Sequential mutation of a helical minibinder against 8-oxo-dGTP diphosphatase from Bacillota

Target, 8-oxo-dGTP diphosphatase: MEKWDVYDKNRKFLHRTHERGVPIKDGDYHIVAHAWIRNNQKQLLLTKRHPNKPFGDLWEYPGGSIMIGESSLQGVLREIKEEIGVNLDPNNATLLKTERRDQYHDFNDIWLFDQEVDLSETSLQPEEVMDIKWVSKDELNEMEEENLLVPLVYIKELFD
Starting minibinder, 78 residues: SLEEQREKFKNLSEEELKKFAAKRIELVSKIKKLIEKKPEDAQELSVIKFNLEKSEKPTKSNLKLFALVIYQYKKIAQ

This is the structural model for those sequences.
Amino acid sequence: MEKWDVYDKNRKFLHRTHERGVPIKDGDYHIVAHAWIRNNQKQLLLTKRHPNKPFGDLWEYPGGSIMIGESSLQGVLREIKEEIGVNLDPNNATLLKTERRDQYHDFNDIWLFDQEVDLSETSLQPEEVMDIKWVSKDELNEMEEENLLVPLVYIKELFD
Amino acid sequence: SLEEQREKFKNLSEEELKKFAAKRIELVSKIKKLIEKKPEDAQELSVIKFNLEKSEKPTKSNLKLFALVIYQYKKIAQ
């Protein structure tokens, strides 16, 4: 059973926990973190959701919720290892931005990793991730137009 | 299917677009209640709700997005 540390609207740790699958009350927040993995060709690494999940067969940037006792960086490293079998190097990590998303009851940490990943050596979590690929800015725009992306906010300036 | 949902939105009249704006508000309210009933889907339902709330009314440029999120809502609500 997954549990998260709880924070207030100013990201102050409240020293209590929240259980995944229980509605988060107003004024309480948890932390999620996403990895923007960028190669030397300025491509973004996307993962394809398993067809049985909500937004199944759609592509997204990987990430997830930060568990009890983890820092944001620790949590995003764990999520990437679990989802695609990649050991991201924390020395390549840049916290690009943090945003409070009141509608999701979370703080979303966007971590940029400038790191090469050999896709043939990835190990995809079989019930979560169906596929993985590098995309250019033009490919991302085409995928968005064709409804192939989970409708999240994509920071297209990172392709420049 | 998503294609069937996209076809529904393709040729809406001005009056049908106005009716959709009111239905969008009703749908957001249903999503808030569904999050309480299916908290395991809360993150995805919140993505749907956010995208419905981003635009006050459907336009040609955002009709594909509405079709996508409404299709996903129906799958979760089953």

Every structure and every binding outcome described here was computed, and no measured affinities support them.

The first design carried I35V and E36A, both in helix 2 of the binder, with the starting minibinder as the reference. I35 had no lasting contact with the target, and E36 only grazed target residue P23. Relative to the reference, I35V and E36A were predicted to weaken the association with the target. The variant's placement was too uncertain for contacts to be read, and the slight contacts of the old residues do not explain the result. The reference was unchanged.

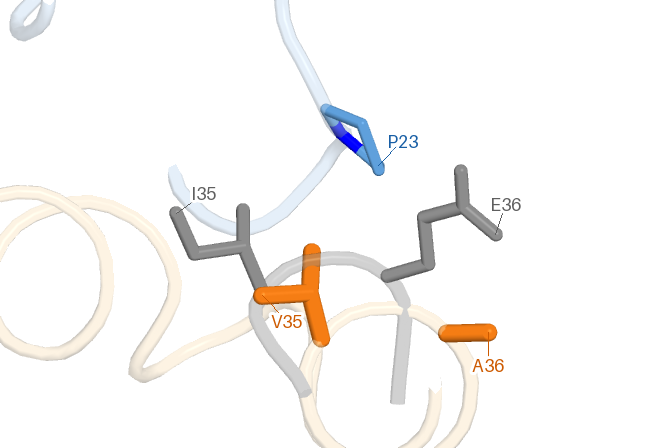
Close-up of I35V and E36A, with the old side chains in gray, the new ones in orange and target residue P23 in blue. Throughout, dashed lines are the polar contacts of just the one model drawn; the text follows the consensus of the predictions, so the two can differ.

The next design combined I35Y and E36K in helix 2 with L65M and L68M in helix 4. In the reference, L65 lay against target P151, and L68 against target L58 and P151. The model suggested that the four mutations left predicted affinity for the target lower than before. No reliable pose was obtained. Methionine is also hydrophobic, so a loss of hydrophobic character at 65 and 68 cannot be the explanation. The reference was kept.

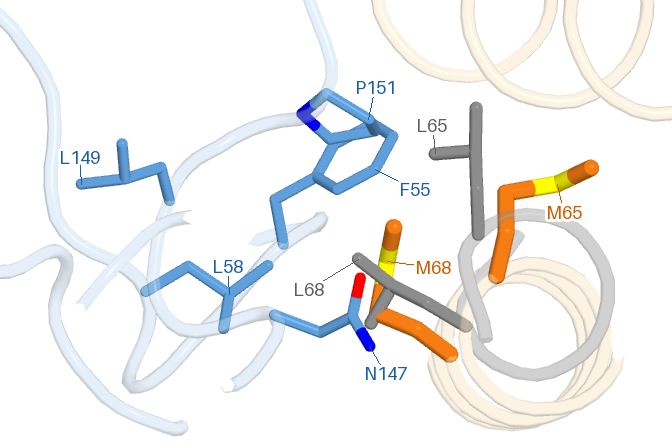
Close-up of L68M and L65M, with target residues F55, L58, N147, L149 and P151.

Q43S and L68R were then introduced together. Q43, in helix 3, made marginal contact with target Y104, whereas L68 rested on target L58 and P151. Mutant Q43S, L68R; the predicted target binding diminished. The new contacts could not be established, but arginine would place a charge where leucine had met hydrophobic residues, which may have contributed. The reference stood.

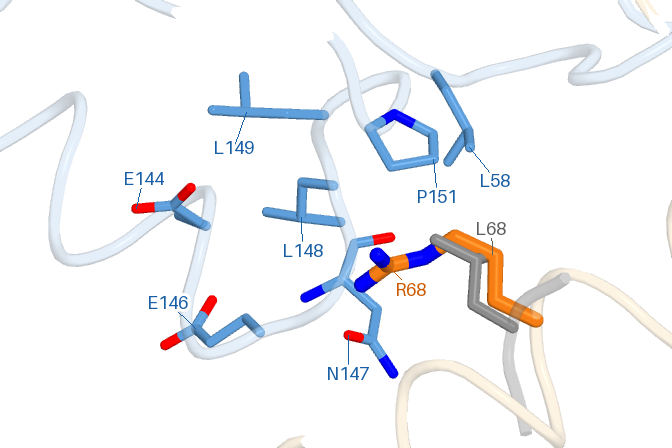
Close-up of L68R, laid onto the earlier design's pose, with target residues L58, E144, E146, N147, L148, L149 and P151.

K64Y and K75M both replaced helix 4 lysines. K64 came only lightly near target E145 and N147, and K75 did the same at target P51. The modeled complex suggested that K64Y and K75M, versus the reference, loosened predicted binding to the target. The binding pose was unclear. Both mutations removed a positive charge, but contacts this slight do not show why the design fared worse. Neither mutation was retained.

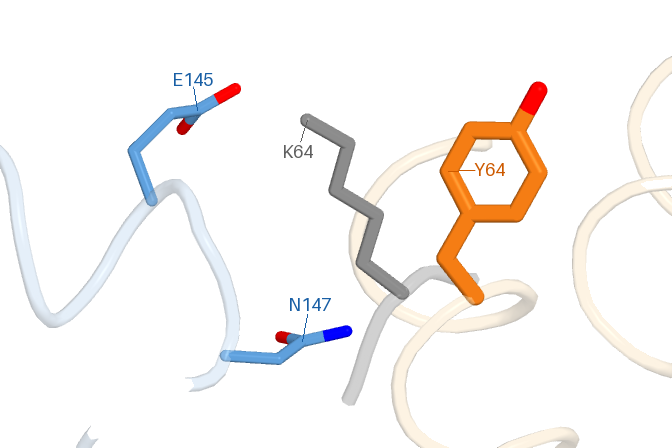
Close-up of K64Y, laid onto the earlier design's pose, with target residues E145 and N147.

Helix 4 was altered again with L65Q and L68M, at the two leucines that lay against target P151, L68 also touching target L58. The outcome of L65Q with L68M was a predicted loss of binding to the target. The model did not settle on a dependable pose, so the loss could not be assigned to either residue. The reference remained the same.

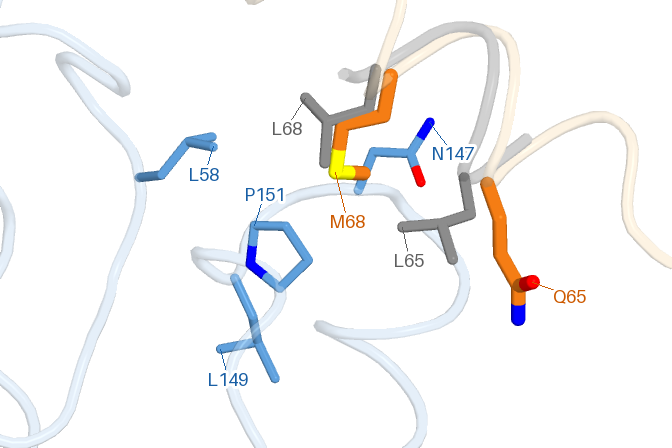
Close-up of L68M and L65Q, laid onto the earlier design's pose, with target residues L58, N147, L149 and P151.

The following design held E40Y in a loop, E44V and I48Y in helix 3, and K75V in helix 4. E40 had no stable target contact, and K75 touched target P51 only slightly. E44 formed a salt bridge with target R49 and lay against target P54 and F55; I48 also met F55. Relative to the reference, the four mutations were predicted to weaken the association with the target. No trustworthy contacts emerged. Valine cannot form the salt bridge of E44, a plausible part of the loss. The reference was not replaced.

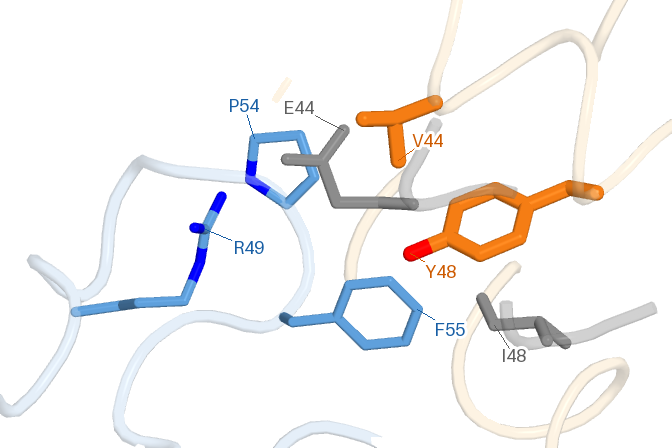
Close-up of E44V and I48Y, with target residues R49, P54 and F55.

P39K in the loop was combined with Q43V, E44D and F50L in helix 3. P39 touched target G21, Q43 brushed target Y104, E44 paired with target R49 beside P54 and F55, and F50 lay on target Q103. The model suggested that this combination left predicted affinity for the target lower than before. The pose was again unresolved. Aspartate keeps the negative charge but is shorter than glutamate, so it may have reached R49 less well. The reference was retained.

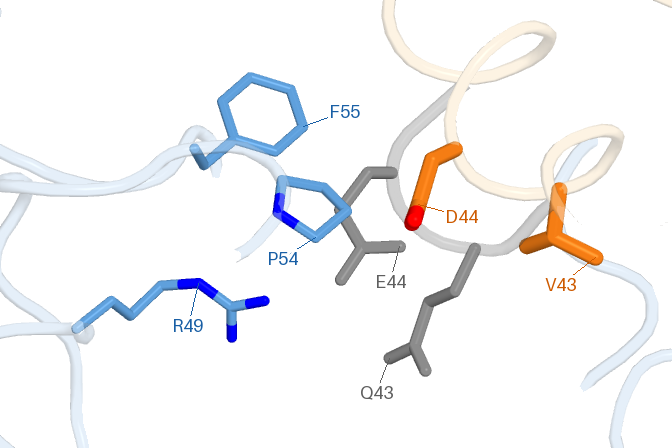
Close-up of E44D and Q43V, with target residues R49, P54 and F55.

Q43R and L65M were paired next. Q43 had only a faint contact with target Y104, while L65 lay against target P151. Mutant Q43R, L65M; the predicted target binding diminished. Without a dependable pose, the effect of the new arginine could not be separated from that of the methionine. The reference stayed in place.

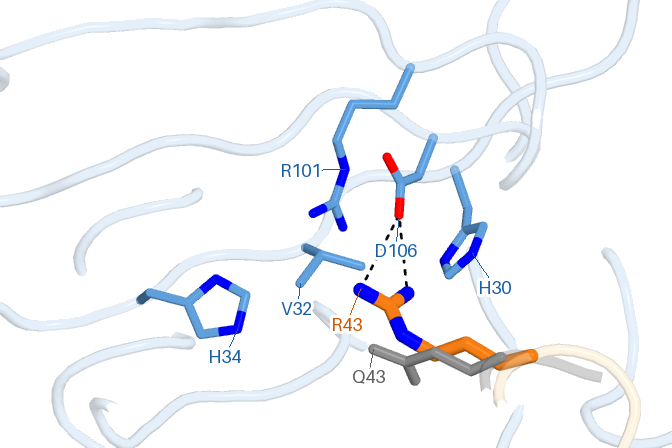
Close-up of Q43R, with target residues H30, V32, H34, R101 and D106.

Q43R was then combined with V47I, also in helix 3. V47 occupied a largely hydrophobic site formed by target F55, Y104, P151 and L152. The modeled complex suggested that Q43R and V47I, versus the reference, tightened predicted binding to the target. I47 kept all four contacts, and its slightly larger hydrophobic side chain may have filled the site better. R43 lay near target R101, a like charge that offers no obvious benefit. The backbone of binder K64 also gained a hydrogen bond to target N147. This design, with R43 and I47, became the reference.

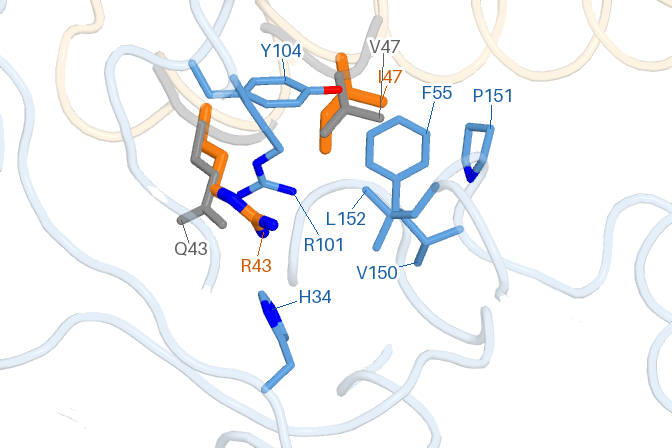
Close-up of V47I and Q43R, with target residues H34, F55, R101, Y104, V150, P151 and L152.

A42Q and F50V were both in helix 3. A42 had no persistent target contact, and F50 lay on target Q103. The outcome of A42Q with F50V was a predicted gain in binding to the target. The Q42 side chain formed a hydrogen bond to the backbone of target V22 and lay against target I24, while V50 touched both Q103 and Y104. A polar side chain able to hydrogen-bond, in place of alanine, may have helped. Both mutations were carried into the new reference.

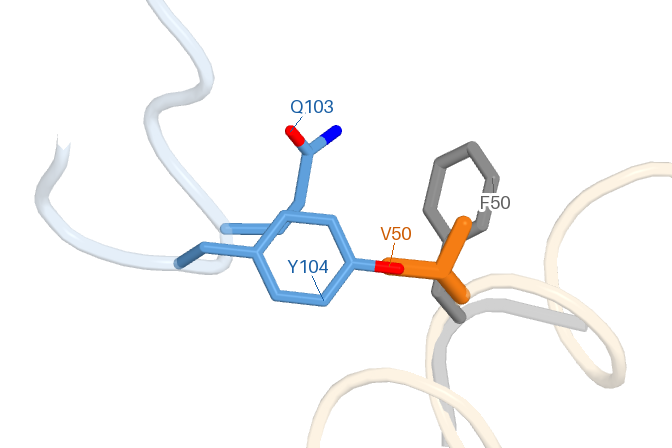
Close-up of F50V, with target residues Q103 and Y104.

K54E, in helix 3, was joined by Q72N, in helix 4. K54 had no settled target contact; the Q72 side chain hydrogen-bonded to the backbone of target F55 and lay against that residue. Relative to the reference, K54E and Q72N were predicted to strengthen the association with the target. N72 kept both interactions, and E54 only skimmed target Q103. The K75 side chain gained hydrogen bonds to the backbone of target P51 and K53, whereas the K64 backbone hydrogen bond to N147 and an L68 contact with N147 were lost. The new K75 bonds may have outweighed those losses. E54 and N72 entered the reference.

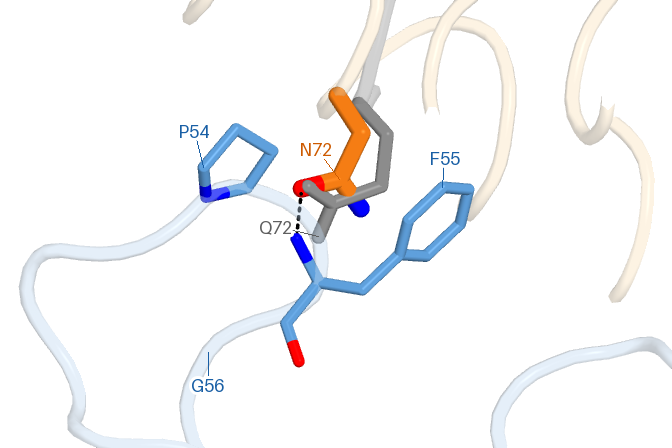
Close-up of Q72N, with target residues P54, F55 and G56.

E44N in helix 3 was tested with L68E in helix 4. E44 still formed its salt bridge with target R49 and touched P54 and F55, and L68 lay against target L58 and P151. The model suggested that E44N and L68E left predicted affinity for the target far lower than before. No pose could be relied on. Asparagine has no charge to pair with R49, and glutamate puts one at a hydrophobic contact, so either change could have contributed. The reference was unaltered.

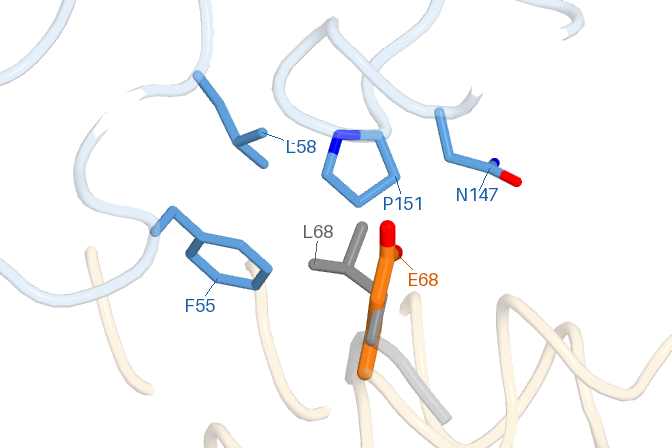
Close-up of L68E, laid onto the earlier design's pose, with target residues F55, L58, N147 and P151.

I47F and N72Y introduced aromatic residues in helices 3 and 4. I47 touched target F55, Y104, P151 and L152, and the N72 side chain hydrogen-bonded to the backbone of F55. Mutant I47F, N72Y; the predicted target binding diminished greatly. The variant's contacts could not be determined. Both new side chains are much bulkier, and may not have fitted. The reference was kept.

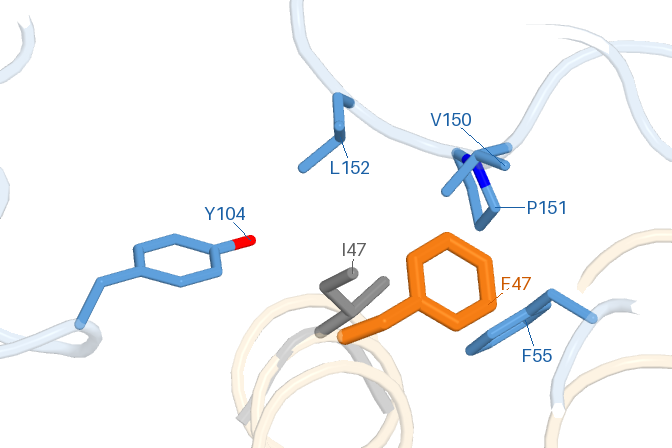
Close-up of I47F, laid onto the earlier design's pose, with target residues F55, Y104, V150, P151 and L152.

E36P in helix 2 was combined with S46K in helix 3. In the reference, E36 lay against target P23, and S46 against target Y104. The modeled complex suggested that E36P and S46K, versus the reference, loosened predicted binding to the target. K46 kept its contact with Y104 and added a side-chain hydrogen bond to that residue's backbone, but P36 had no steady contact, and P39 lost G21, V22 and P23. Proline fits poorly within a helix, which may have disturbed this region. New contacts from D41 to P54 and L68 to F55 evidently did not compensate. The reference was maintained.

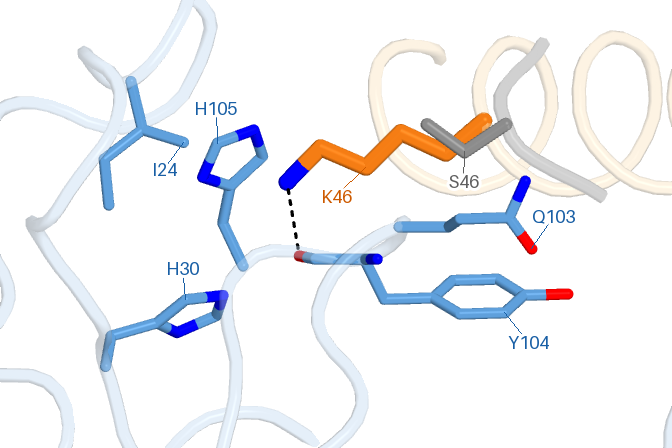
Close-up of S46K, with target residues I24, H30, Q103, Y104 and H105.

Four mutations followed: R6I in helix 1, S29E in helix 2, D41Y in the loop and L65Q in helix 4. R6 was marginally close to target N147, S29 had no target contact, D41 just reached target P54, and L65 lay on target P151. The outcome of this combination was a predicted gain in binding to the target. Y41 now lay firmly against P54, a favorable pairing of aromatic ring and proline that may have helped. Q65 kept only slight contact with N147 and P151, and neither I6 nor E29 had a steady one. P39 lost G21, V22 and P23, while I35 gained G21, L68 gained F55, and the K49 side chain hydrogen-bonded to the backbone of Q103. All four mutations joined the reference.

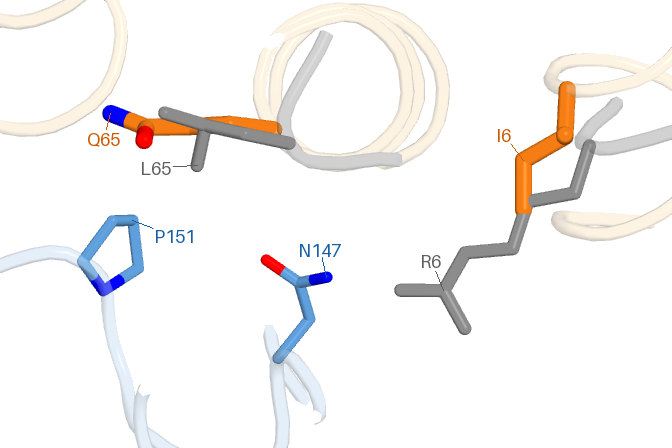
Close-up of L65Q and R6I, with target residues N147 and P151.

Q42R in helix 3 was then paired with L68F in helix 4. Q42 hydrogen-bonded to target R20, and L68 touched target F55, L58 and P151. Relative to the reference, Q42R and L68F were predicted to weaken the association with the target greatly. R42 formed hydrogen bonds to H30 and to the backbone of Y104 and touched I24; F68 met L58, N147 and P151 but not F55. The K49 hydrogen bond also disappeared. An arginine at 42 may have been repelled by nearby R20, although the new contacts alone would not have foretold so large a loss. The reference was preserved.

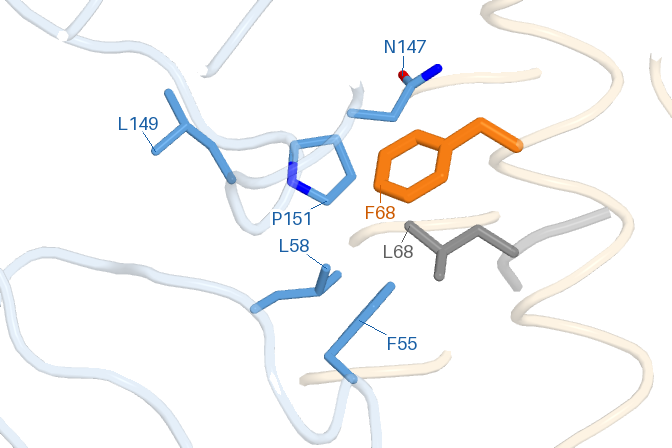
Close-up of L68F, with target residues F55, L58, N147, L149 and P151.

R43M and K49A removed two positive charges from helix 3. R43 formed a salt bridge with target E60, despite lying near the like-charged target R49, and the K49 side chain hydrogen-bonded to the backbone of Q103. The model suggested that R43M and K49A left predicted affinity for the target lower than before. M43 lay against Y104, and A49 scarcely met Q103. The lost salt bridge and hydrogen bond are both plausible causes. The reference did not change.

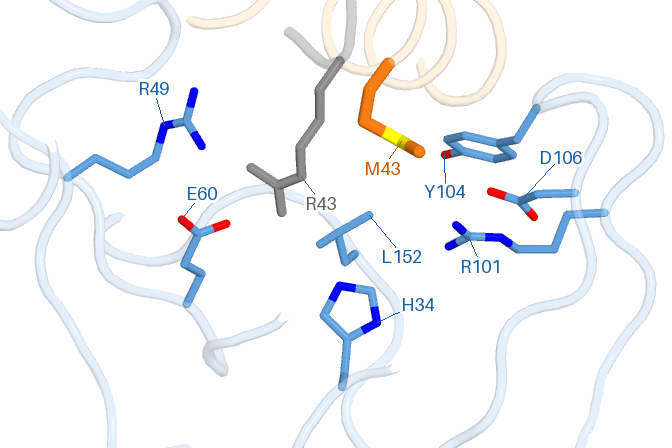
Close-up of R43M, with target residues H34, R49, E60, R101, Y104, D106 and L152.

The next design contained I35V in helix 2, I48F and E54D in helix 3, and L68A in helix 4. I35 touched target G21, I48 touched F55, E54 made a weak contact with Q103, and L68 lay against F55, L58 and P151. Mutant I35V, I48F, E54D, L68A; the predicted target binding diminished greatly. The pose was not dependable. Alanine offers much less hydrophobic surface than leucine, one possible contributor among four. The reference was left as it was.

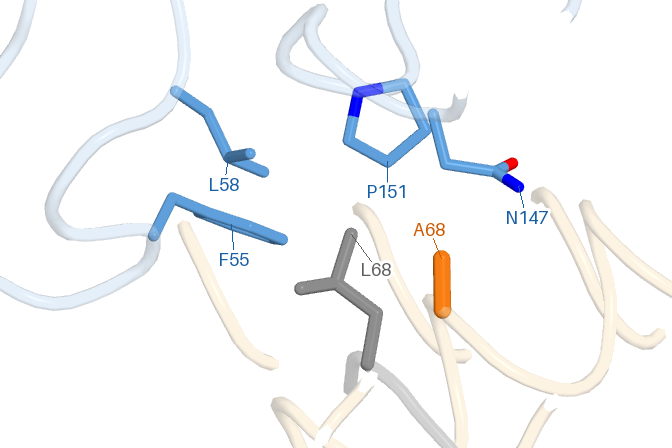
Close-up of L68A, with target residues F55, L58, N147 and P151.

L12M in a loop and V28I in helix 2 replaced residues with no stable target contact. The modeled complex suggested that L12M and V28I, versus the reference, did not materially change predicted binding to the target. Neither new residue reached the target steadily, consistent with a small effect, although the K49 hydrogen bond to the Q103 backbone was lost. The reference was not updated.

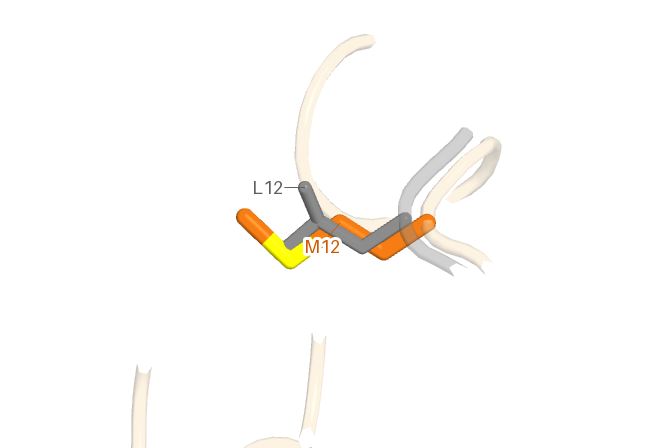
Close-up of L12M, with no target residue close enough to be drawn.

The best design overall was therefore the one that added R6I, S29E, D41Y and L65Q to Q43R, V47I, A42Q, F50V, K54E and Q72N. It was predicted to bind far better than the starting minibinder, with a confidently modeled interface.

Final minibinder: SLEEQIEKFKNLSEEELKKFAAKRIELVEKIKKLIEKKPEYQRELSIIKVNLEESEKPTKSNLKQFALVIYNYKKIAQ

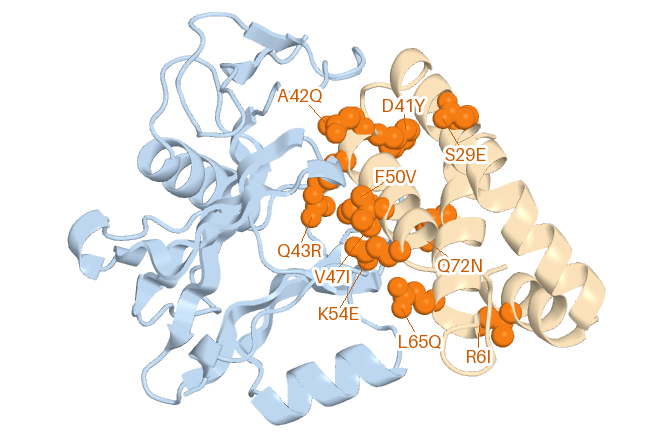
The whole final complex, with the target in pale blue, the binder in pale orange and the side chains that differ from the start as orange spheres.

Mutations were always made in combination, so the lessons for single positions remain tentative. The predictions favor a binder whose helix 3 carries most of the interface. Position 47 appears to need a compact, branched hydrophobic residue against target F55, P151 and L152: isoleucine was accepted, whereas phenylalanine appeared in a much weaker design. Position 44 is best left as glutamate, facing target R49, since valine, aspartate and asparagine all occurred in weaker designs. At 42, glutamine suits the polar surroundings near target R20 better than arginine appeared to. Arginine at 43 can pair with target E60, but it occurred in both a weaker and a stronger design, so its value depends on context or on its partners.

In helix 4, leucine at 68 is the most consistent preference, against target F55, L58 and P151. Methionine, arginine, glutamate, phenylalanine and alanine all accompanied predicted losses, so charge, added bulk and lost surface are best avoided there. Position 72 favors a small polar side chain that can hydrogen-bond to the backbone of F55, and lysine at 75 can do the same at P51 and K53. Position 65 is less clear, because glutamine appeared in both a weaker and a stronger design. Tyrosine at 41, beside target P54, is a reasonable choice, though its contribution was never isolated. At the edge of the interface, isoleucine at 35 and glutamate at 36 are also best kept, as every design that replaced either was predicted to be weaker.